Interviewer: The target is Coenzyme PQQ synthesis protein D from Methylacidimicrobium. Which part of its surface does the binder cover?

Designer: The exposed edge of a strand and the neighboring helices, where hydrophobic side chains lie among charged ones. The structures and outcomes discussed here all come from computation, not experiment.

Interviewer: The target sequence is: MDIAKRERLERAGEAVSTEIDGAIVILQTEDGIYYQLDGVGRRIWELLEEPASLEALVSALVAEFEVDKNRCLADTEALLGELLERRLVRRVGDFR

The starting binder, a nanobody numbered sequentially along its chain, is: EVQLVESGGGLVQAGGSLRLSCVASGITGGLEYQAWYRQPPGNERDWVATIATLFTAYADSVKGRFTVSRDNAKNTLYLQMNSLEPEDTATYYCWDNERRIWGQGTLVTVSS

Co-folded model of the target and the binder:
Amino acid sequence: MDIAKRERLERAGEAVSTEIDGAIVILQTEDGIYYQLDGVGRRIWELLEEPASLEALVSALVAEFEVDKNRCLADTEALLGELLERRLVRRVGDFR
Amino acid sequence: EVQLVESGGGLVQAGGSLRLSCVASGITGGLEYQAWYRQPPGNERDWVATIATLFTAYADSVKGRFTVSRDNAKNTLYLQMNSLEPEDTATYYCWDNERRIWGQGTLVTVSS
């Protein structure tokens, strides 16, 4: 899944999430998938409370965590790609 | 040569628990995206759970009952299965997405 660095992404309207035992749980009801995020993954979901680009997310994560920028970029892109594929995240202005 | 070997399957009564293991040997890179699948007798192989660097994911049929985890130092993937039901009877396989290889499978039989 290709994500341009400055392309803004947002949580999809049908994404339902809650916190359980320090992890974020996201339910994708159409495909019957239940996601669990903690640590950096949890923080990405939290930051997407407002639309954000891949570049902005990685910048915030590197400032907040002691992580390698290139690894953080790759891991963040992989998570966002999964969430885009499952329509839990969408590109800003994209029609469902 | 990379190999995945599952273990921990067996016969268990409904309501019981099992923990499956999948040991990866011959790994020359990191473990990024791994999954558990299961194949009920006479049926297709179905996805069960995924573990990746920043997330885990579960099929609705196993949510709240199964937990996927891994120990990267030991190159071992786990599936903790609680509250087992007869419908969970299957051969369970681990999958490594980067290398596109399957394990040999471990049989889980859940009796009523």

How do they meet?

Designer: Mostly through the binder's CDR2. Its T53, L54 and F55 face the helices, with F55 also reaching the strand. T56 and Y58, together with framework D60, form backbone hydrogen bonds to target Q36, Y34 and G32, respectively. Framework W47 and K63 rest on target I33 and Y34, and CDR1 adds a salt bridge. This is our initial parent sequence, the best design so far, against which each new one is compared.

Interviewer: The first design combines E32->F and L54->S in the binder. What do the original residues touch?

Designer: E32, in CDR1, pairs with target R71, though it also lies near the like-charged D75. L54 contacts target V40, D75 and L79. The calculation strongly disfavors the pair and finds no reliable binding pose. Losing a salt bridge or a hydrophobic contact could each be responsible.

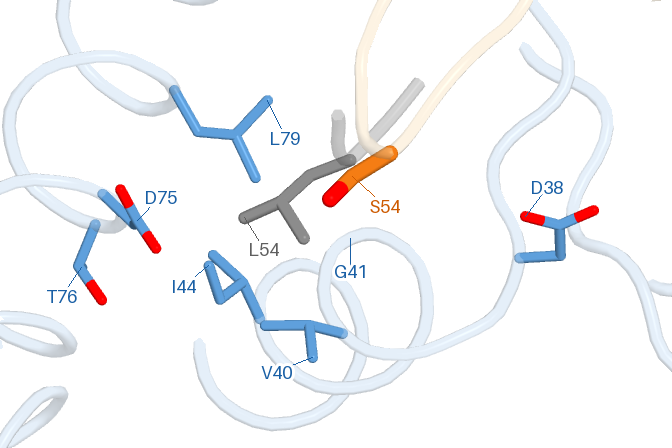
L54->S near target V40, D75 and L79, with the old side chain gray, the new one orange and target residues blue. Throughout, dashed lines are the polar contacts of just the one model drawn; a bond that most other predictions lack is treated as absent in the text.

Interviewer: What about F55->Y with Y58->L?

Designer: F55 sits against target Y35, L79 and E82, while Y58 lies on target Y34 and bonds to its backbone. This design is heavily disfavored, and its placement becomes uncertain. The added hydroxyl may be awkward to bury, or leucine may cover Y34 poorly.

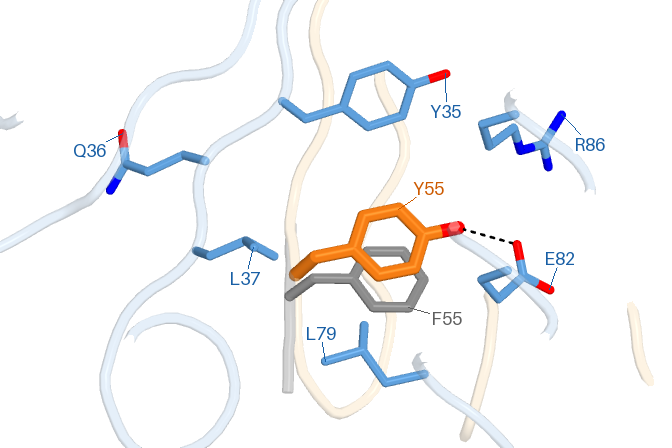
F55->Y beside target Y35, L79 and E82.

Interviewer: And L54->K with T56->F?

Designer: L54 meets target V40, D75 and L79, and T56 pairs backbones with target Q36. The calculation disfavors the combination by a wide margin, yielding no dependable complex. Lysine could in principle reach D75, but it probably brings a charge into hydrophobic surroundings. The phenylalanine's share is unknown.

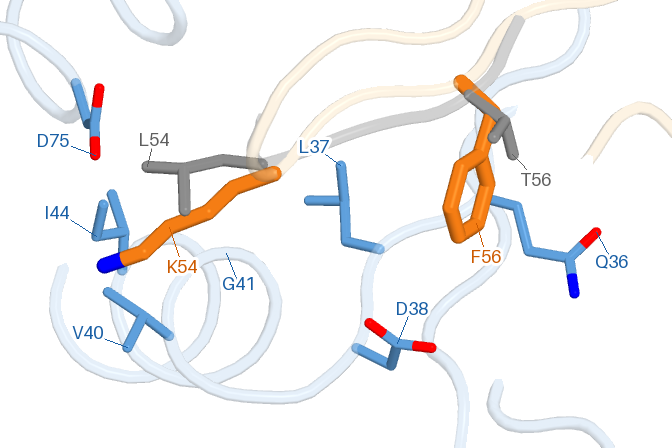
L54->K and T56->F overlaid on the parent pose, near target Q36, V40 and D75.

Interviewer: How does T56->I fare alone?

Designer: Threonine's contact is that backbone hydrogen bond to target Q36. The substitution is sharply disfavored, with no trustworthy pose. Isoleucine is also beta-branched and can make the same backbone bond, so the contacts don't explain this.

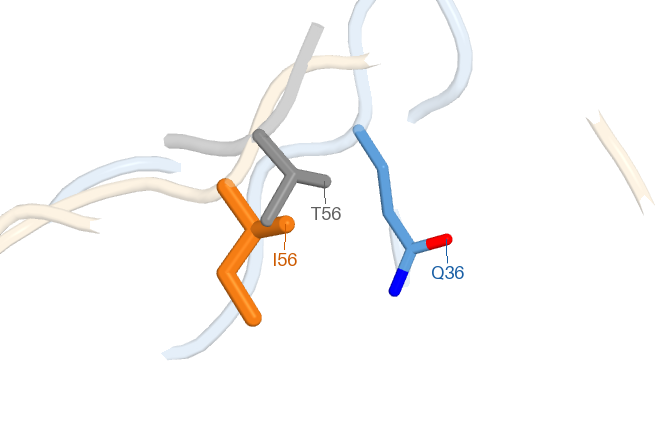
T56->I next to target Q36.

Interviewer: Next, L54->A.

Designer: The leucine spans target V40, D75 and L79. Alanine is strongly disfavored, and the binder no longer docks convincingly. Since nothing else changes, this suggests that the surface between the helices needs more hydrophobic bulk than a methyl group supplies.

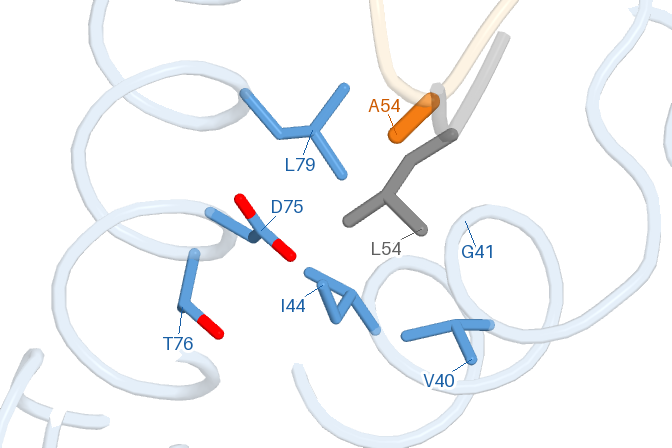
L54->A facing target V40, I44, D75 and L79.

Interviewer: What happens with L54->Y and T56->E?

Designer: These replace the leucine on target V40, D75 and L79 and the threonine opposite target Q36. Again the calculation is firmly against the design and cannot settle on a pose. A hydroxyl between the helices or an extra negative charge beside this acidic target might be the cause.

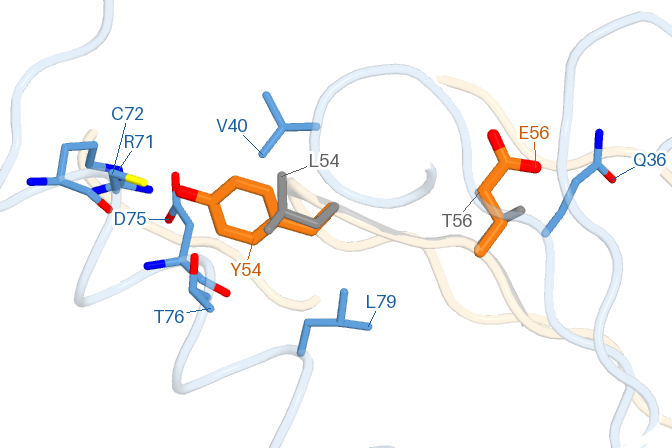
L54->Y and T56->E superimposed on the parent pose, with target Q36, V40, D75 and L79.

Interviewer: Take E32->Y with F55->V.

Designer: Binder E32 supplies the salt bridge to target R71, and F55 covers target Y35, L79 and E82. The result is heavily disfavored and has no clear docking arrangement. Tyrosine gives up the charge pair, and valine is probably too short to reach from strand to helix. Either could matter.

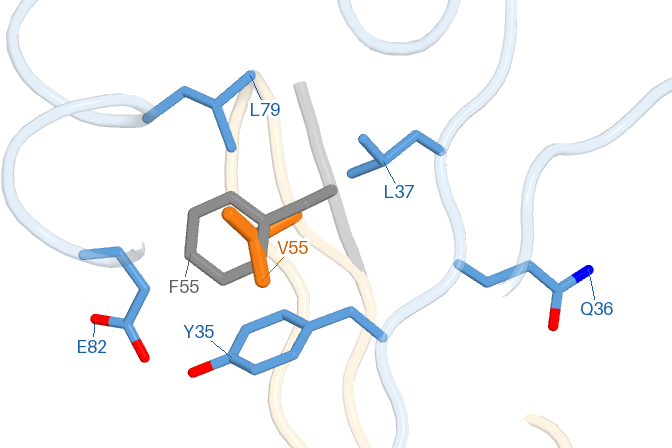
F55->V laid onto the parent pose, among target Y35, L79 and E82.

Interviewer: And F55->M by itself?

Designer: The ring being replaced touches target Y35, L79 and E82. Methionine is disfavored by a large margin, leaving the pose in doubt. It is hydrophobic and fairly long, so what is missing may be a flat, rigid face.

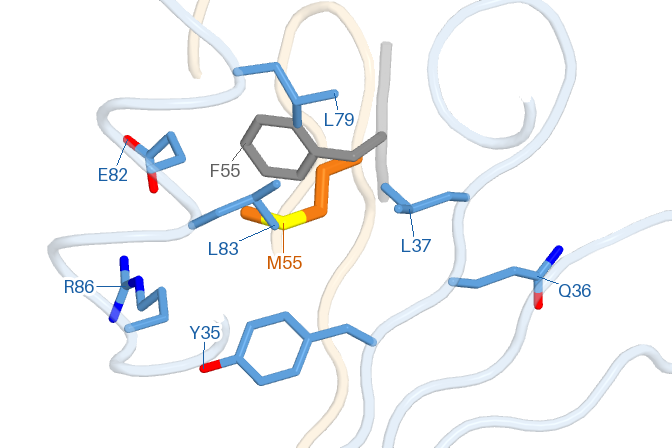
F55->M near target Y35, L37, L79 and E82.

Interviewer: Further along CDR2, what do Y58->I and A59->S do?

Designer: Y58 contacts target Y34 and bonds to its backbone, whereas A59 only grazes target G32. Together they are strongly disfavored, and no reliable complex emerges. Poorer coverage of Y34 is possible, but the serine's effect cannot be separated out.

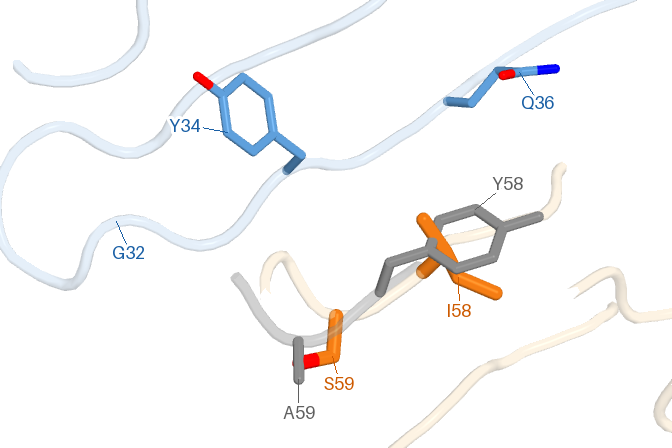
Y58->I and A59->S beside target G32, Y34 and Q36.

Interviewer: How about F55->L?

Designer: This again changes the residue on target Y35, L79 and E82. The calculation sharply disfavors it and cannot place the binder with confidence. Like methionine, leucine suggests that hydrophobicity alone is insufficient here and that an aromatic shape matters.

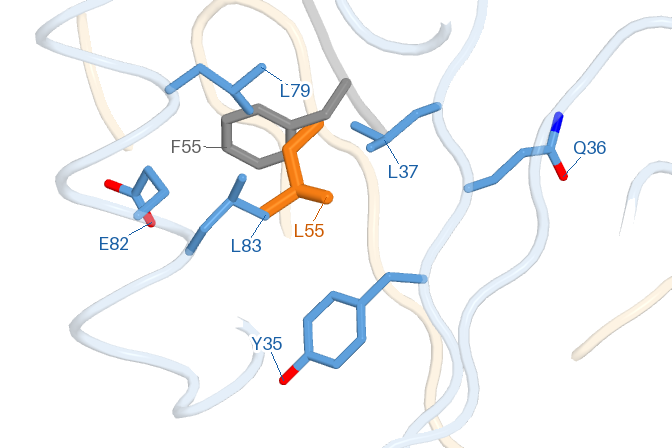
F55->L with target Y35, L37, L79 and E82.

Interviewer: Then F55->Y together with A57->G?

Designer: Both original residues rest on target Y35, and F55 also reaches target L79 and E82. This pair is heavily disfavored, with an unresolved pose. Glycine removes a methyl group and may loosen the strand pairing. Tyrosine at 55 has now fared badly twice, but each time with another substitution.

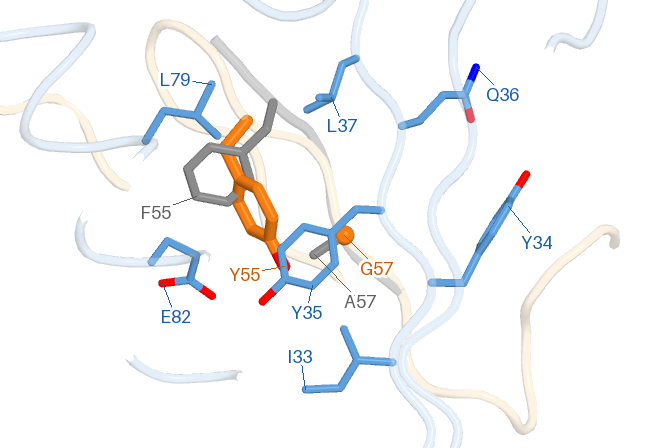
F55->Y and A57->G overlaid on the parent pose, around target Y35, L79 and E82.

Interviewer: In CDR1, what does Y33->N do?

Designer: Binder Y33 only brushes target E82. The substitution is strongly disfavored, and no credible pose remains. So light a contact doesn't account for that, although the ring might support the binder's own loops.

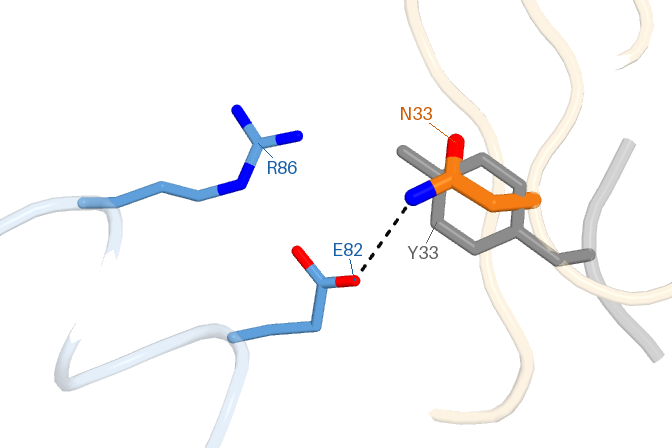
Y33->N near target E82 and R86.

Interviewer: And Y33->W with Y58->G?

Designer: Binder Y33 is at the fringe by target E82, and Y58 runs alongside target Y34. The calculation disfavors this design severely and gives no firm placement. Glycine could destabilize the paired backbone, while tryptophan could crowd its neighbors.

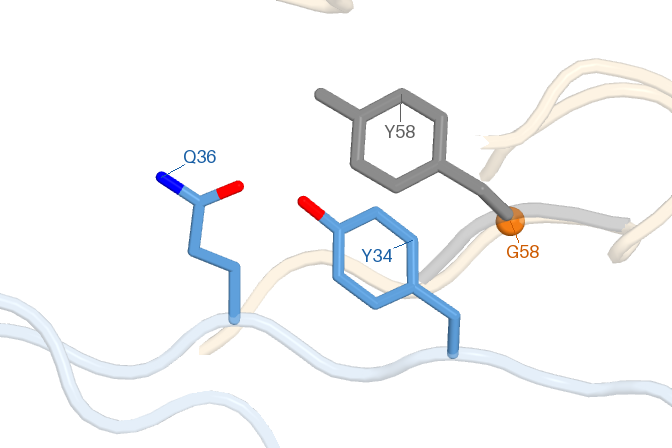
Y58->G superimposed on the parent pose, beside target Y34 and Q36.

Interviewer: What about L54->M with T56->I?

Designer: The parent sequence has leucine on target V40, D75 and L79, and threonine bonded to the backbone of target Q36. The design is strongly disfavored, although it does adopt a pose. Methionine keeps leucine's contacts and adds target I44 and T76, and isoleucine retains the backbone bond. Those contacts don't explain the drop, but T56->I is also disfavored alone, so methionine may not be the cause.

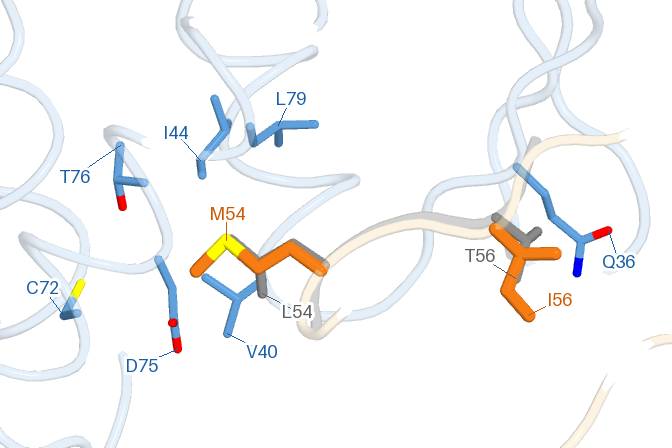
L54->M and T56->I with target Q36, V40, I44, D75, T76 and L79.

Interviewer: Now T53->K.

Designer: T53, in CDR2, lies against target D75. Lysine is disfavored by a wide margin, even though it keeps that contact and forms a salt bridge with D75. Perhaps immobilizing a long side chain near the positive target R71 costs more than the bridge returns.

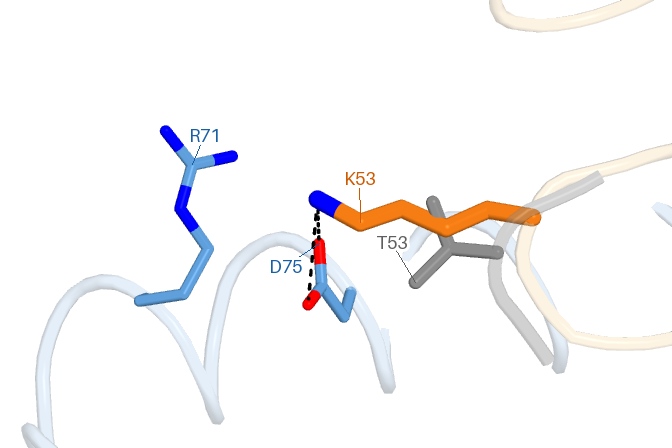
T53->K beside target R71 and D75.

Interviewer: How do L54->F and Y58->Q fare?

Designer: They replace the leucine on target V40, D75 and L79 and the tyrosine along target Y34. The calculation has essentially no preference, so the parent sequence stays. Phenylalanine additionally reaches target G41, I44 and T76, glutamine preserves both the backbone bond and the contact with Y34, and binder T53 gains a hydrogen bond to D75. Position 54 seems to have room for a ring, and 58 need not be aromatic, though a gain at one could mask a loss at the other.

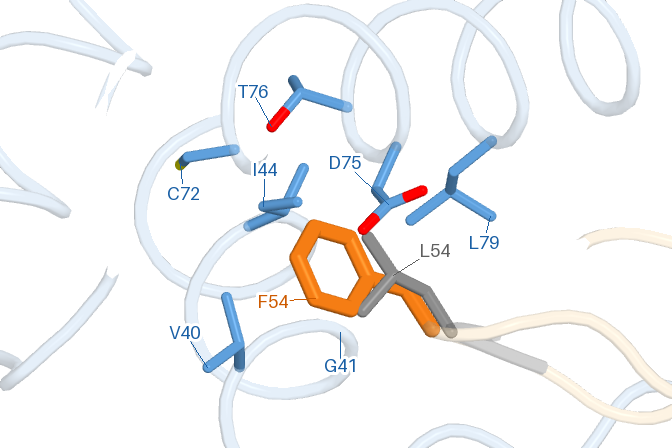
L54->F among target V40, G41, I44, D75, T76 and L79.

Interviewer: What does T53->E give?

Designer: The threonine's partner is target D75. Glutamate is heavily disfavored, and the binder has no dependable pose. Repulsion is the likely reason, since it puts one carboxylate beside another.

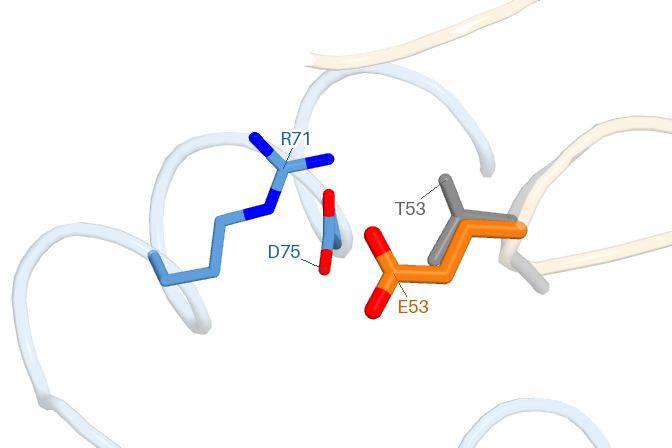
T53->E laid onto the parent pose, near target R71 and D75.

Interviewer: And T53->N?

Designer: This changes the same threonine against target D75. The calculation clearly favors it, and it becomes the parent sequence. Asparagine keeps the contact and adds a hydrogen bond to D75, while binder D60 now touches and hydrogen-bonds to target Y34. A short, neutral donor appears to suit this aspartate better than either long, charged residue.

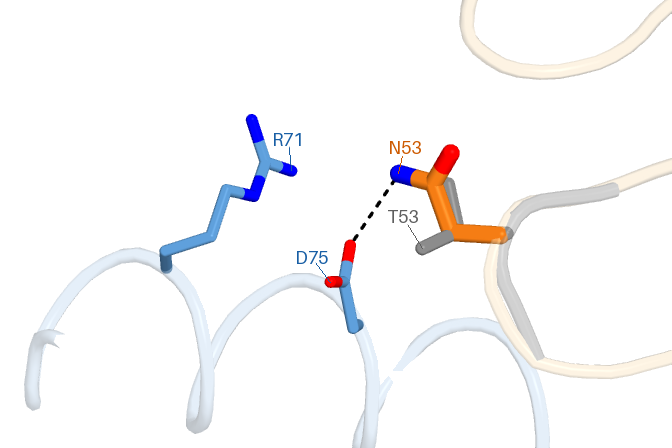
T53->N next to target R71 and D75.

Interviewer: With N53 in place, what about Q34->M and F55->W?

Designer: Binder Q34, in CDR1, has no lasting contact with the target. F55 in this parent touches target Y35, L37, L79 and E82. The pair is clearly favored, and both are carried forward. Tryptophan keeps those contacts and adds target A78, while methionine makes no persistent contact either. The broader ring plausibly fills the site better, but neither substitution appears alone, so an indirect contribution from M34 remains possible.

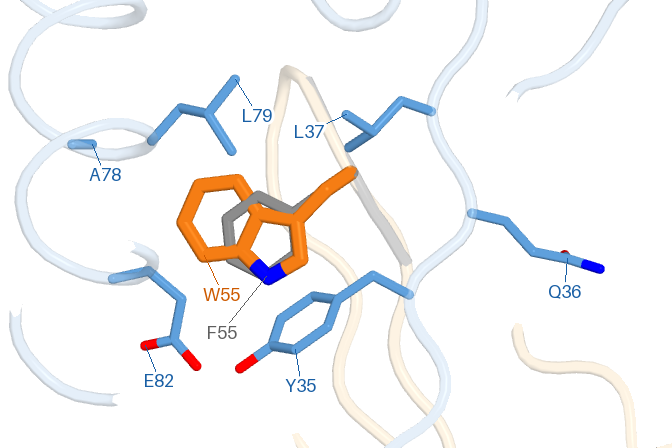
F55->W among target Y35, L37, A78, L79 and E82.

Interviewer: Which design is best overall?

Designer: That one, carrying Q34->M, T53->N and F55->W. The calculation favors it greatly over the start, and its predicted interface is confident. Its sequence is: EVQLVESGGGLVQAGGSLRLSCVASGITGGLEYMAWYRQPPGNERDWVATIANLWTAYADSVKGRFTVSRDNAKNTLYLQMNSLEPEDTATYYCWDNERRIWGQGTLVTVSS

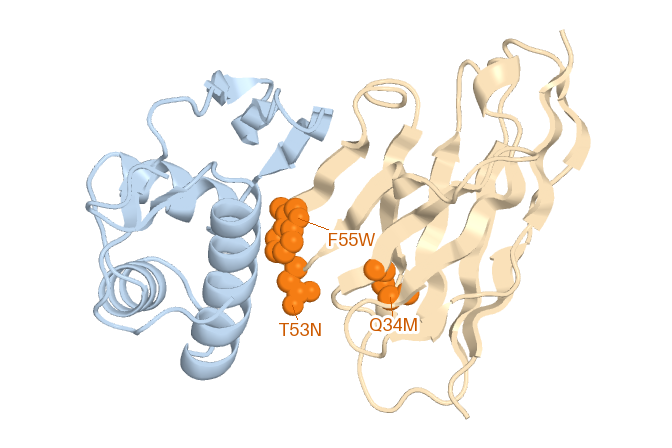
The whole final complex, with the target pale blue, the binder pale orange and side chains that differ from the start as orange spheres.

Interviewer: So what does this target want from a binder?

Designer: The predictions favor a backbone paired with the target's strand edge through binder positions 56, 58 and 60, next to two substantial hydrophobic side chains. Position 54 suits leucine against target V40 and L79, with phenylalanine tolerated alongside Q58. Position 55 suits a broad aromatic between target Y35 and L79, with tryptophan in the best design. Position 53 suits a short, neutral hydrogen-bond donor for target D75. That design also keeps binder Y33, T56 and the salt bridge from E32 to target R71, though the bridge's value is never isolated.

The predictions argue against lysine or glutamate at binder position 53, alanine at 54, leucine or methionine at 55, isoleucine at 56 and asparagine at 33. They also caution against assuming that an extra contact or salt bridge is a gain in itself.